# Side-chain substitutions in a minibinder against ribosomal protein uS9

A site that mixes exposed nonpolar side chains with arginines and lysines poses a chemical problem: a binder must cover the hydrophobic surface while accommodating the positive charges around it. The site here was such a patch, mostly on β-strands, of the small ribosomal subunit protein uS9 from Digenea. A 78-residue minibinder faced it with two helices. All structures and binding effects below were computed, not measured, and experiments might show otherwise.

Target sequence: MQTVCNQPKEKPKAVQVFGRKKTATAVAHCKLGSGTIRVNGRPLDVLEPRPLLPKLMEPILLLGKHGLSNLDIRVRVSGGGRVAQIYAVRQAIAKSVVAFHQKYVDECSKNMIKEKFVQYDRSLLVADPRRCEPKKFGGSGARARYQKSYR

Starting binder: GEAELYRELDAVRRRLIIAMHRSEIPESRMEYFRAIGELFEAEDSGDLRRIAAAVRRGRVVLRIYTALDARYRAEQHQ

The predicted pose of the binder on its target:
């Protein structure tokens, strides 16, 4: 779901994307911040299994400190096994940085980052997850009256 | 109290992610995805009232759209 600010005063810059591996799904919420990355509330450095930590760090290492120093990325992952979850998180992080640059920075920086990821390992962005992005859904009224039921 | 609300937020978010992954209906997937974003934004606010409201909306989204997904699956057997 791509969103330009429809109320700029109330909506901070943020993007949300997801990554998948087998039955694991990770959703990453990326916003302006101080360069923190957390998965299920825990920092990257303490995630298990530790032998996969270098794999998880690949998108971070490819961009370097400057590529991520102004973004806070929070990931929630569910489903699958421990290995599949690491790969799902890895993909979600990579996709979130690309999406943030596409939406809020510029196309040139987005393309440079995307090319770095694809050149290294296309599974960072694999995606053809267009079937997970609704191109057309049942009109603007799909959720028309649900909001009156909430506080 | 507050600890329970954050546990509820985590549980609802986890259920939404699983439901989004399993759904075969694009409209349902989009609504699950949107509800997940609302939970992240509410959590960022630190406002317990806003968090509770987002949790309630997430539960409603789960109730409605899992029913739609179930009907779709049932129709596949006809």
């Amino acid at each position: 779901m791509q969103t330009v600010c429809n109320q700029p005063k109330e909506k901070p810059k943020a993007v949300q994307v997801f990554g998948r591996k087998k039955t694991a799904t990770a959703v990453a919420h990326c916003k302006l911040g101080s360069g923190t990355i957390r998965v299920n509330g825990r920092p990257l450095d303490v995630l298990e299994p530790r032998p996969l930590l270098p794999k998880l760090m690949e998108p971070i290492l490819l961009l370097g400190k400057h590529g991520l120093s102004n973004l806070d990325i929070r990931v929630r992952v569910s489903g699958g096994g421990r290995v599949a979850q690491i790969y799902a998180v890895r993909q979600a992080i990579a996709k979130s940085v690309v999406a943030f640059h596409q939406k809020y920075v510029d196309e040139c920086s987005k393309n440079m980052i995307k090319e770095k990821f694809v050149q290294y390992d296309r599974s960072l962005l694999v995606a053809d997850p267009r079937r997970c992005e609704p191109k057309k859904f049942g009109g603007s009224g799909a959720r028309a009256r649900y909001q009156k039921s909430y506080r | 109290g507050e600890a329970e609300l954050y546990r509820e937020l985590d549980a609802v978010r986890r259920r939404l992610i699983i439901a989004m992954h399993r759904s075969e209906i694009p409209e349902s997937r989009m609504e699950y995805f949107r509800a997940i974003g609302e939970l992240f934004e509410a959590e960022d606010s630190g406002d317990l009232r806003r968090i509770a409201a987002a949790v309630r909306r997430g539960r409603v989204v789960l109730r409605i759209y899992t029913a739609l997904d179930a009907r779709y699956r049932a129709e596949q057997h006809q």

Each step was made on, and compared with, the best design so far, called the template.

## 1. F33I

F33I, in helix 2, decreased predicted affinity, and the starting design remained the template. F33 had lain against target Q16, V17 and F18, with a backbone hydrogen bond to Q16. The variant could not be placed reliably on the target, so its contacts were unknown. A shorter, β-branched side chain may have covered this strand less well than the ring.

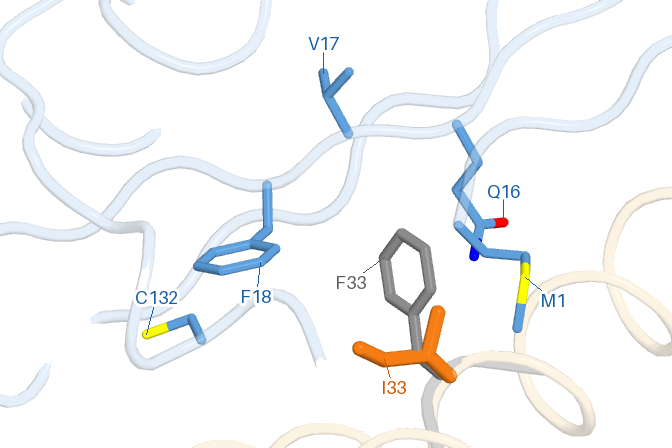
F33I near target Q16, V17 and F18, with the variant overlaid on the earlier pose (old side chain gray, new one orange, target residues blue). Throughout, dashed lines are the polar contacts of just the one model drawn; a bond that most other predictions lack is treated as absent in the text.

## 2. R13F

With R13F in helix 1, the design ranked far better and became the template. R13 had rested against target R76, bringing two positive charges together. Phenylalanine kept the contact without the charge, probably relieving repulsion and offering the arginine an aromatic face.

The pose also shifted. Binder F33 and F40 gained packing against target V27, and F40 also reached V75. Binder H21 stopped packing on target T25, while target R74 lost a backbone hydrogen bond with F40 and a salt bridge with E43.

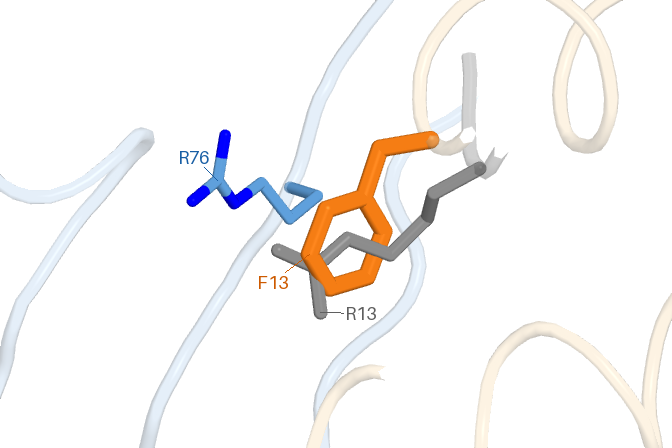
R13F beside target R76.

## 3. D10L, G37L, E41I

Together, D10L, G37L and E41I made a far poorer predicted binder, which was discarded. In helix 1, D10 had formed a salt bridge with target R76. In helix 2, G37 had made a backbone hydrogen bond to target Q16, and E41 had both hydrogen-bonded to and packed against target H29. No dependable pose emerged for the variant. Removing two carboxylates from a basic site or adding bulk at a closely approaching glycine could each have been responsible.

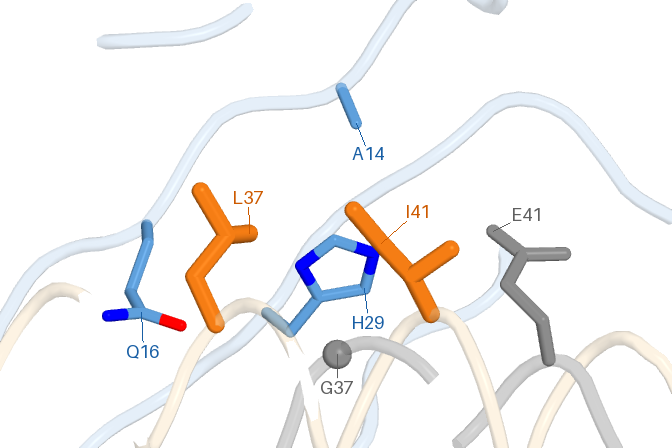
G37L and E41I with target A14, Q16 and H29.

## 4. D44E

Predicted affinity was essentially unchanged by D44E, and the template was retained. From helix 2, D44 had formed salt bridges with target K31 and R74. The longer glutamate kept only the bridge to K31 but packed against both residues, apparently an even exchange.

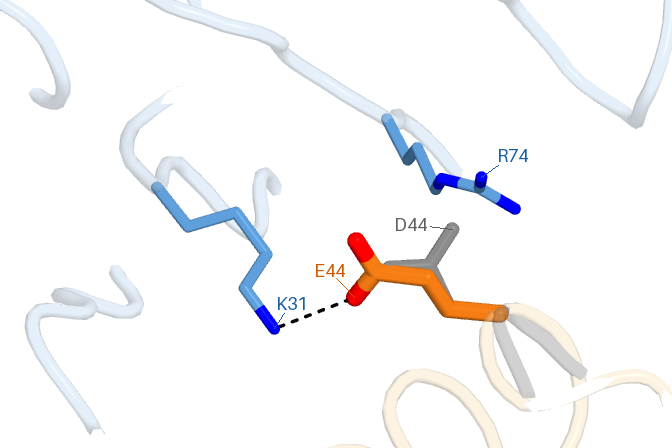
D44E with target K31 and R74.

## 5. R14K, H21R, F33M

The combination of R14K, H21R and F33M ranked level with the template and was not adopted. In helix 1, K14 only grazed target S78, as R14 had. R21 preserved the histidine's packing on target T23 and hydrogen bond to T25. It added hydrogen bonds to the backbone of target K22 and T23, but brought its charge near target R20.

M33 held the backbone hydrogen bond to target Q16 and the packing on Q16 and V27, losing V17. Elsewhere, binder D44 gained packing on target R74. Gains and losses may have cancelled, or each may have been small.

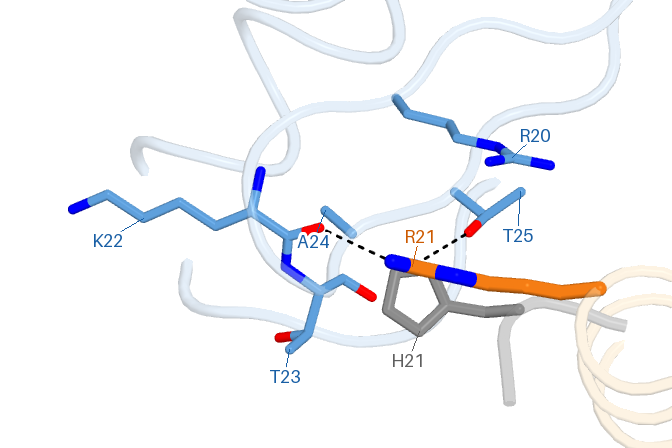
H21R with target R20, K22, T23, A24 and T25.

## 6. L9H

The L9H variant ranked worse and was dropped. Both leucine and histidine at this helix 1 position made only marginal contact with target R76, and binder E43 even regained its salt bridge to target R74. The contacts did not explain the decline.

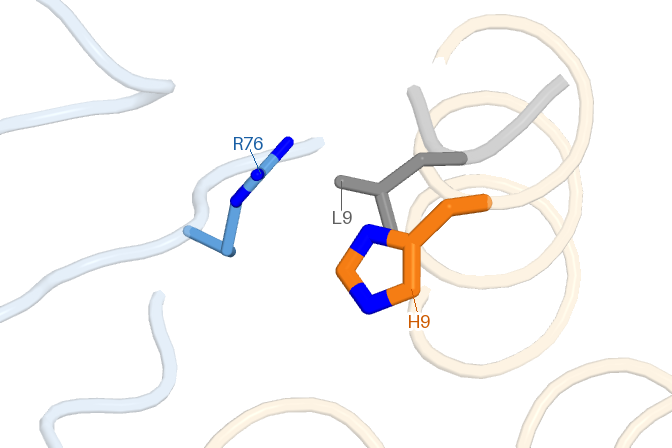
L9H near target R76.

## 7. R14E, S28H, F33Q

Predicted affinity fell with R14E, S28H and F33Q, so none was kept. E14 still just brushed target S78, and position 28 in helix 2 had no persistent target contact as serine or histidine. Q33 retained the backbone hydrogen bond to target Q16 but lost the ring's packing on Q16, V17 and V27. Binder H21, I36 and E41 also stopped packing on target T23, V27 and H29, respectively. The loss of the ring was a plausible cause, although it was not isolated.

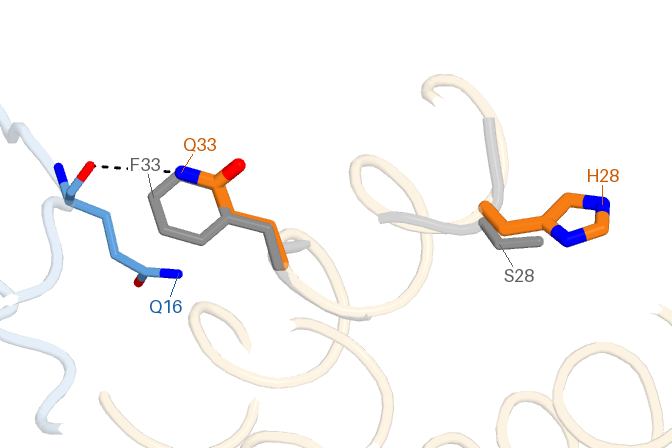
F33Q and S28H, with target Q16 drawn and the old binder overlaid on the new pose.

## 8. R14L

R14L gave a poorer predicted binder, leaving the template in place. Leucine packed against target S78, which arginine had scarcely reached, while binder E41 lost its hydrogen bond to target H29. Nonpolar contact with a small, polar serine probably offered too little to offset that loss.

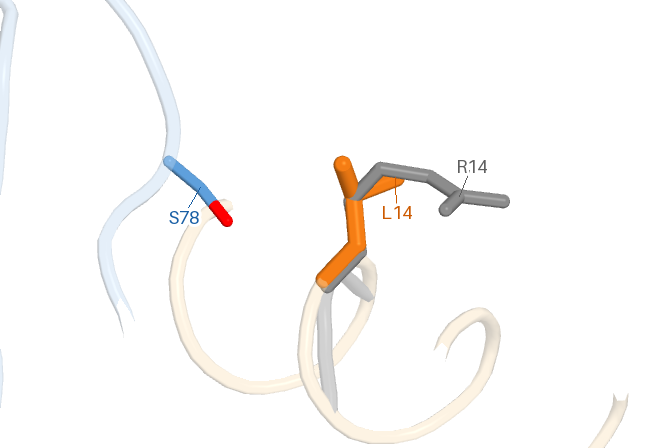
R14L beside target S78.

## 9. I17T, F33H, E43Q

A large decrease in predicted affinity followed I17T, F33H and E43Q, and the variant was set aside. From helix 1, I17 had spanned target T25, V27, R76 and S78, whereas the smaller threonine reached only T25 and S78. H33 kept its packing and backbone hydrogen bond with target Q16 but lost V17 and V27. In helix 2, Q43 reduced the salt bridge with target R76 to a hydrogen bond. The effects could not be separated, but both more polar replacements at 17 and 33 withdrew from target V27, suggesting a weakened hydrophobic center.

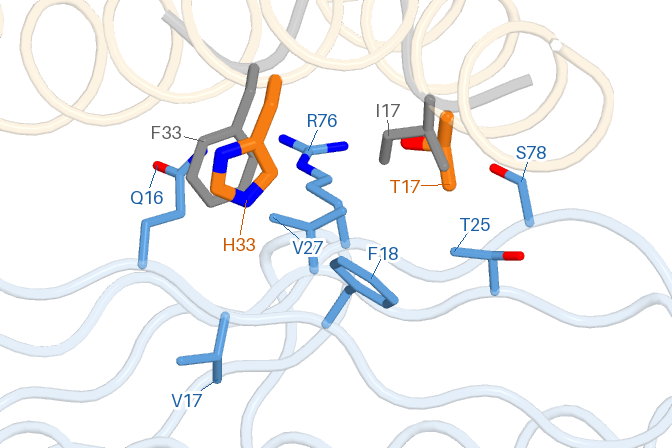
I17T and F33H with target Q16, V17, F18, T25, V27, R76 and S78.

## 10. M20K

M20K, in helix 1, ranked far worse and was not carried forward. Lysine still lay against target F18, as methionine had, and binder H21 regained packing on target T25. However, binder F33 lost contact with target V17 and V27. Placing a positive charge on a nonpolar patch of an already basic surface was probably costly and may have disturbed the neighboring packing.

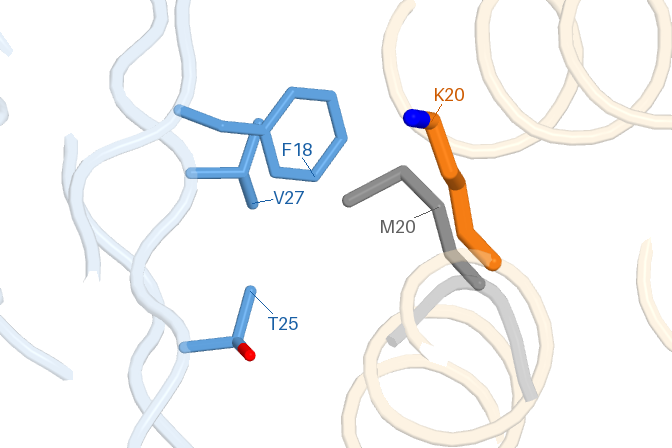
M20K with target F18, T25 and V27.

## 11. S28H

On its own, S28H left predicted affinity about the same, and the template stood. Neither side chain engaged the target consistently, which fitted a position outside the interface. This also made S28H an unlikely cause of the decline in step 7.

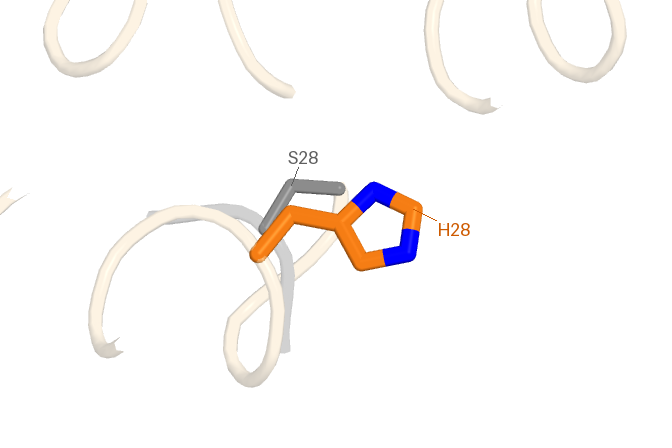
S28H, with no target residue close enough to be drawn.

## 12. F33I

Made on the template carrying F13, F33I sharply decreased predicted affinity and was discarded. This time a pose was available. I33 kept the backbone hydrogen bond to target Q16 but none of the packing on Q16, V17 or V27, and binder H21 lost its packing on target T23. Hydrophobicity alone appeared insufficient without the reach of the ring.

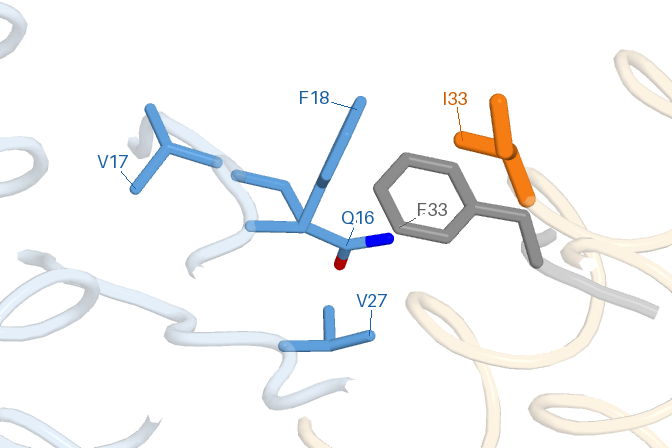
F33I with target Q16, V17, F18 and V27.

## 13. F33L, I36L, E41D

The design with F33L, I36L and E41D, all in helix 2, was a much poorer predicted binder and was not retained. Like isoleucine, L33 kept only the backbone hydrogen bond to target Q16. L36 preserved the packing on target V27. D41 still hydrogen-bonded to target H29, but traded packing there for a salt bridge with target K31. The resemblance to step 12 pointed to position 33, without excluding the other substitutions.

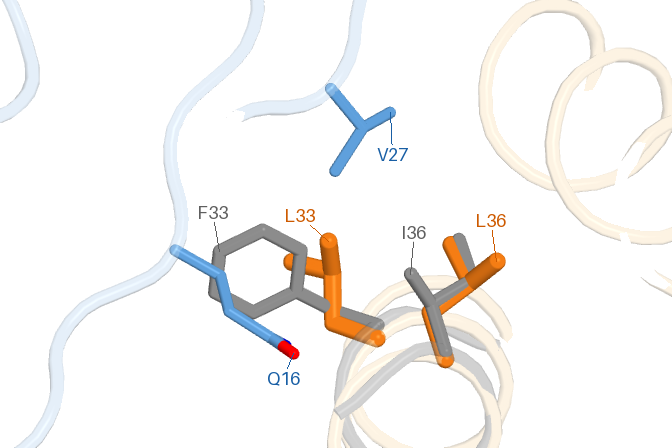
F33L and I36L with target Q16 and V27, the old binder overlaid on the new pose.

## 14. E43S

E43S ranked about the same as the template, which was kept. Serine gave up the salt bridge to target R76 and made no lasting contact in its place. That bridge therefore seemed to contribute little, perhaps because binder D10 also paired with R76.

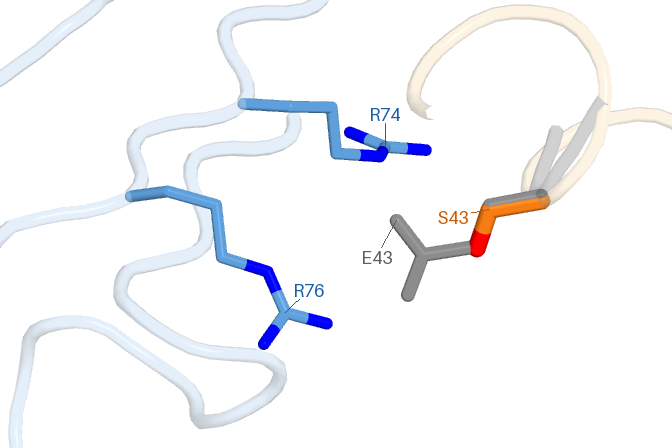
E43S near target R74 and R76.

## 15. E43Y

Predicted affinity decreased steeply with E43Y, and it too was left behind. Tyrosine lost the salt bridge to target R76 and only skimmed target G41. Because serine had lost the same bridge without penalty, the bulk of the ring was the likelier problem, although the contacts did not show how.

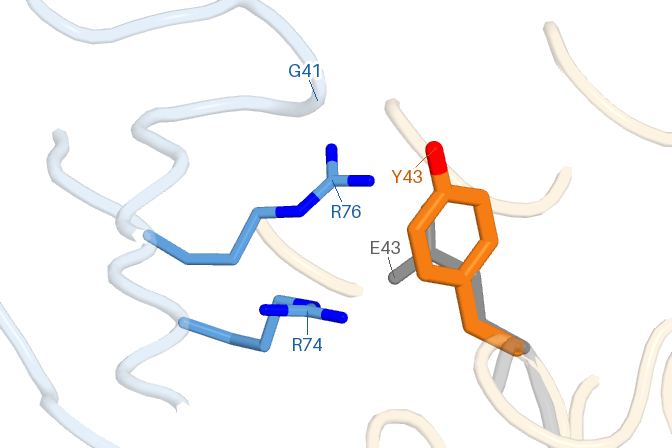
E43Y with target G41, R74 and R76.

## 16. F33T

F33T ranked worse, so the template kept its phenylalanine. Threonine maintained the backbone hydrogen bond to target Q16 but appeared too short to pack on Q16, V17 or V27. Binder H21 exchanged packing on target T23 for packing on R20. The contacts did not reveal why the decline was milder than with isoleucine in step 12.

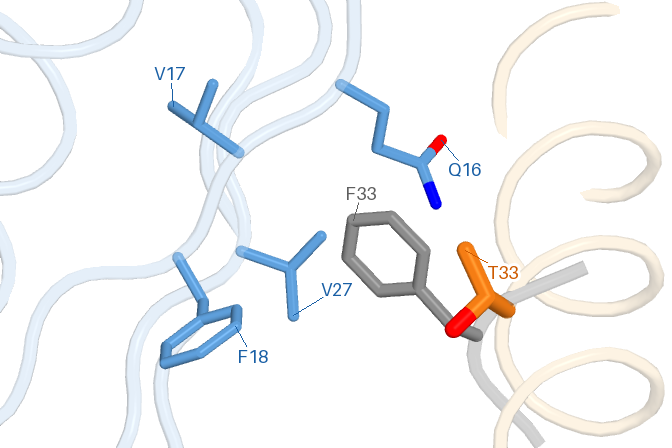
F33T with target Q16, V17, F18 and V27.

## 17. M20F, S28H, D44E

Predicted affinity increased with M20F, S28H and D44E, and all three were carried forward. F20 kept methionine's contact with target F18 and extended the packing to T25. H28 stayed clear of the target, while E44 again packed on target K31 and R74 and formed a salt bridge only with K31. Since S28H and D44E had each been neutral alone, the broader coverage by F20 was the likeliest source of the gain, though M20F was never tried by itself.

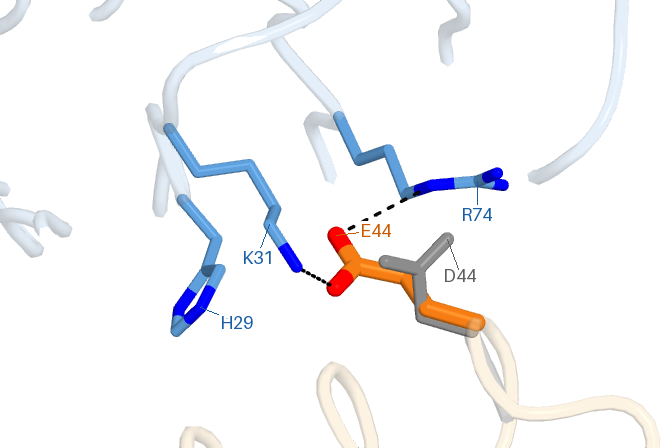
D44E with target H29, K31 and R74.

## The best design and what the target favors

The design from step 17 was the best overall. Carrying R13F, M20F, S28H and D44E, it ranked far better than the start, and its interface was predicted with confidence.

Final binder: GEAELYRELDAVFRRLIIAFHRSEIPEHRMEYFRAIGELFEAEESGDLRRIAAAVRRGRVVLRIYTALDARYRAEQHQ

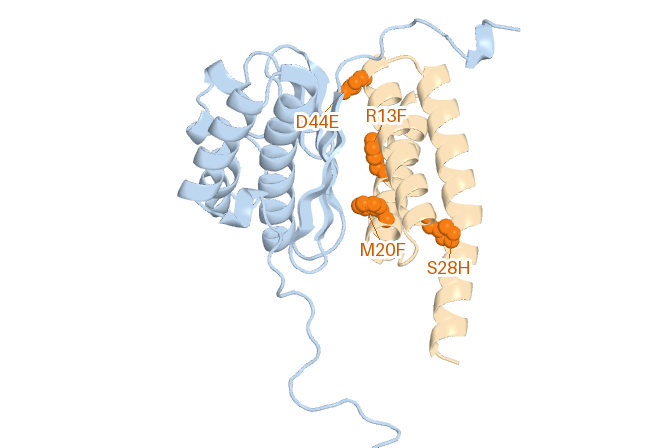
The final complex, with the target pale blue, the binder pale orange and the side chains that differ from the start as orange spheres.

The predictions favored broad nonpolar coverage of the target's strands. Binder F13 lay against target R76, F20 against F18 and T25, and F33 across Q16, V17, F18 and V27. Binder I17, I36 and F40 also converged on target V27, although none was varied alone. Position 33 appeared to need a large, far-reaching nonpolar side chain: only methionine, in a combined step, replaced phenylalanine without a decline.

Around this center, the favored design placed acids beside the target's basic residues, with D10 at R76 and either aspartate or glutamate at position 44 facing K31 and R74. Binder H21 hydrogen-bonded to target T25, and G37 and E41 sat against target Q16 and H29, respectively. The salt bridge from E43 seemed dispensable, and position 28 accepted serine or histidine.

The predictions disfavored arginine at binder position 13, lysine at 20, short or polar side chains at 33, and histidine at 9. They also argued against adding hydrophobic surface indiscriminately, since leucine at 14 and tyrosine at 43 both lowered predicted affinity.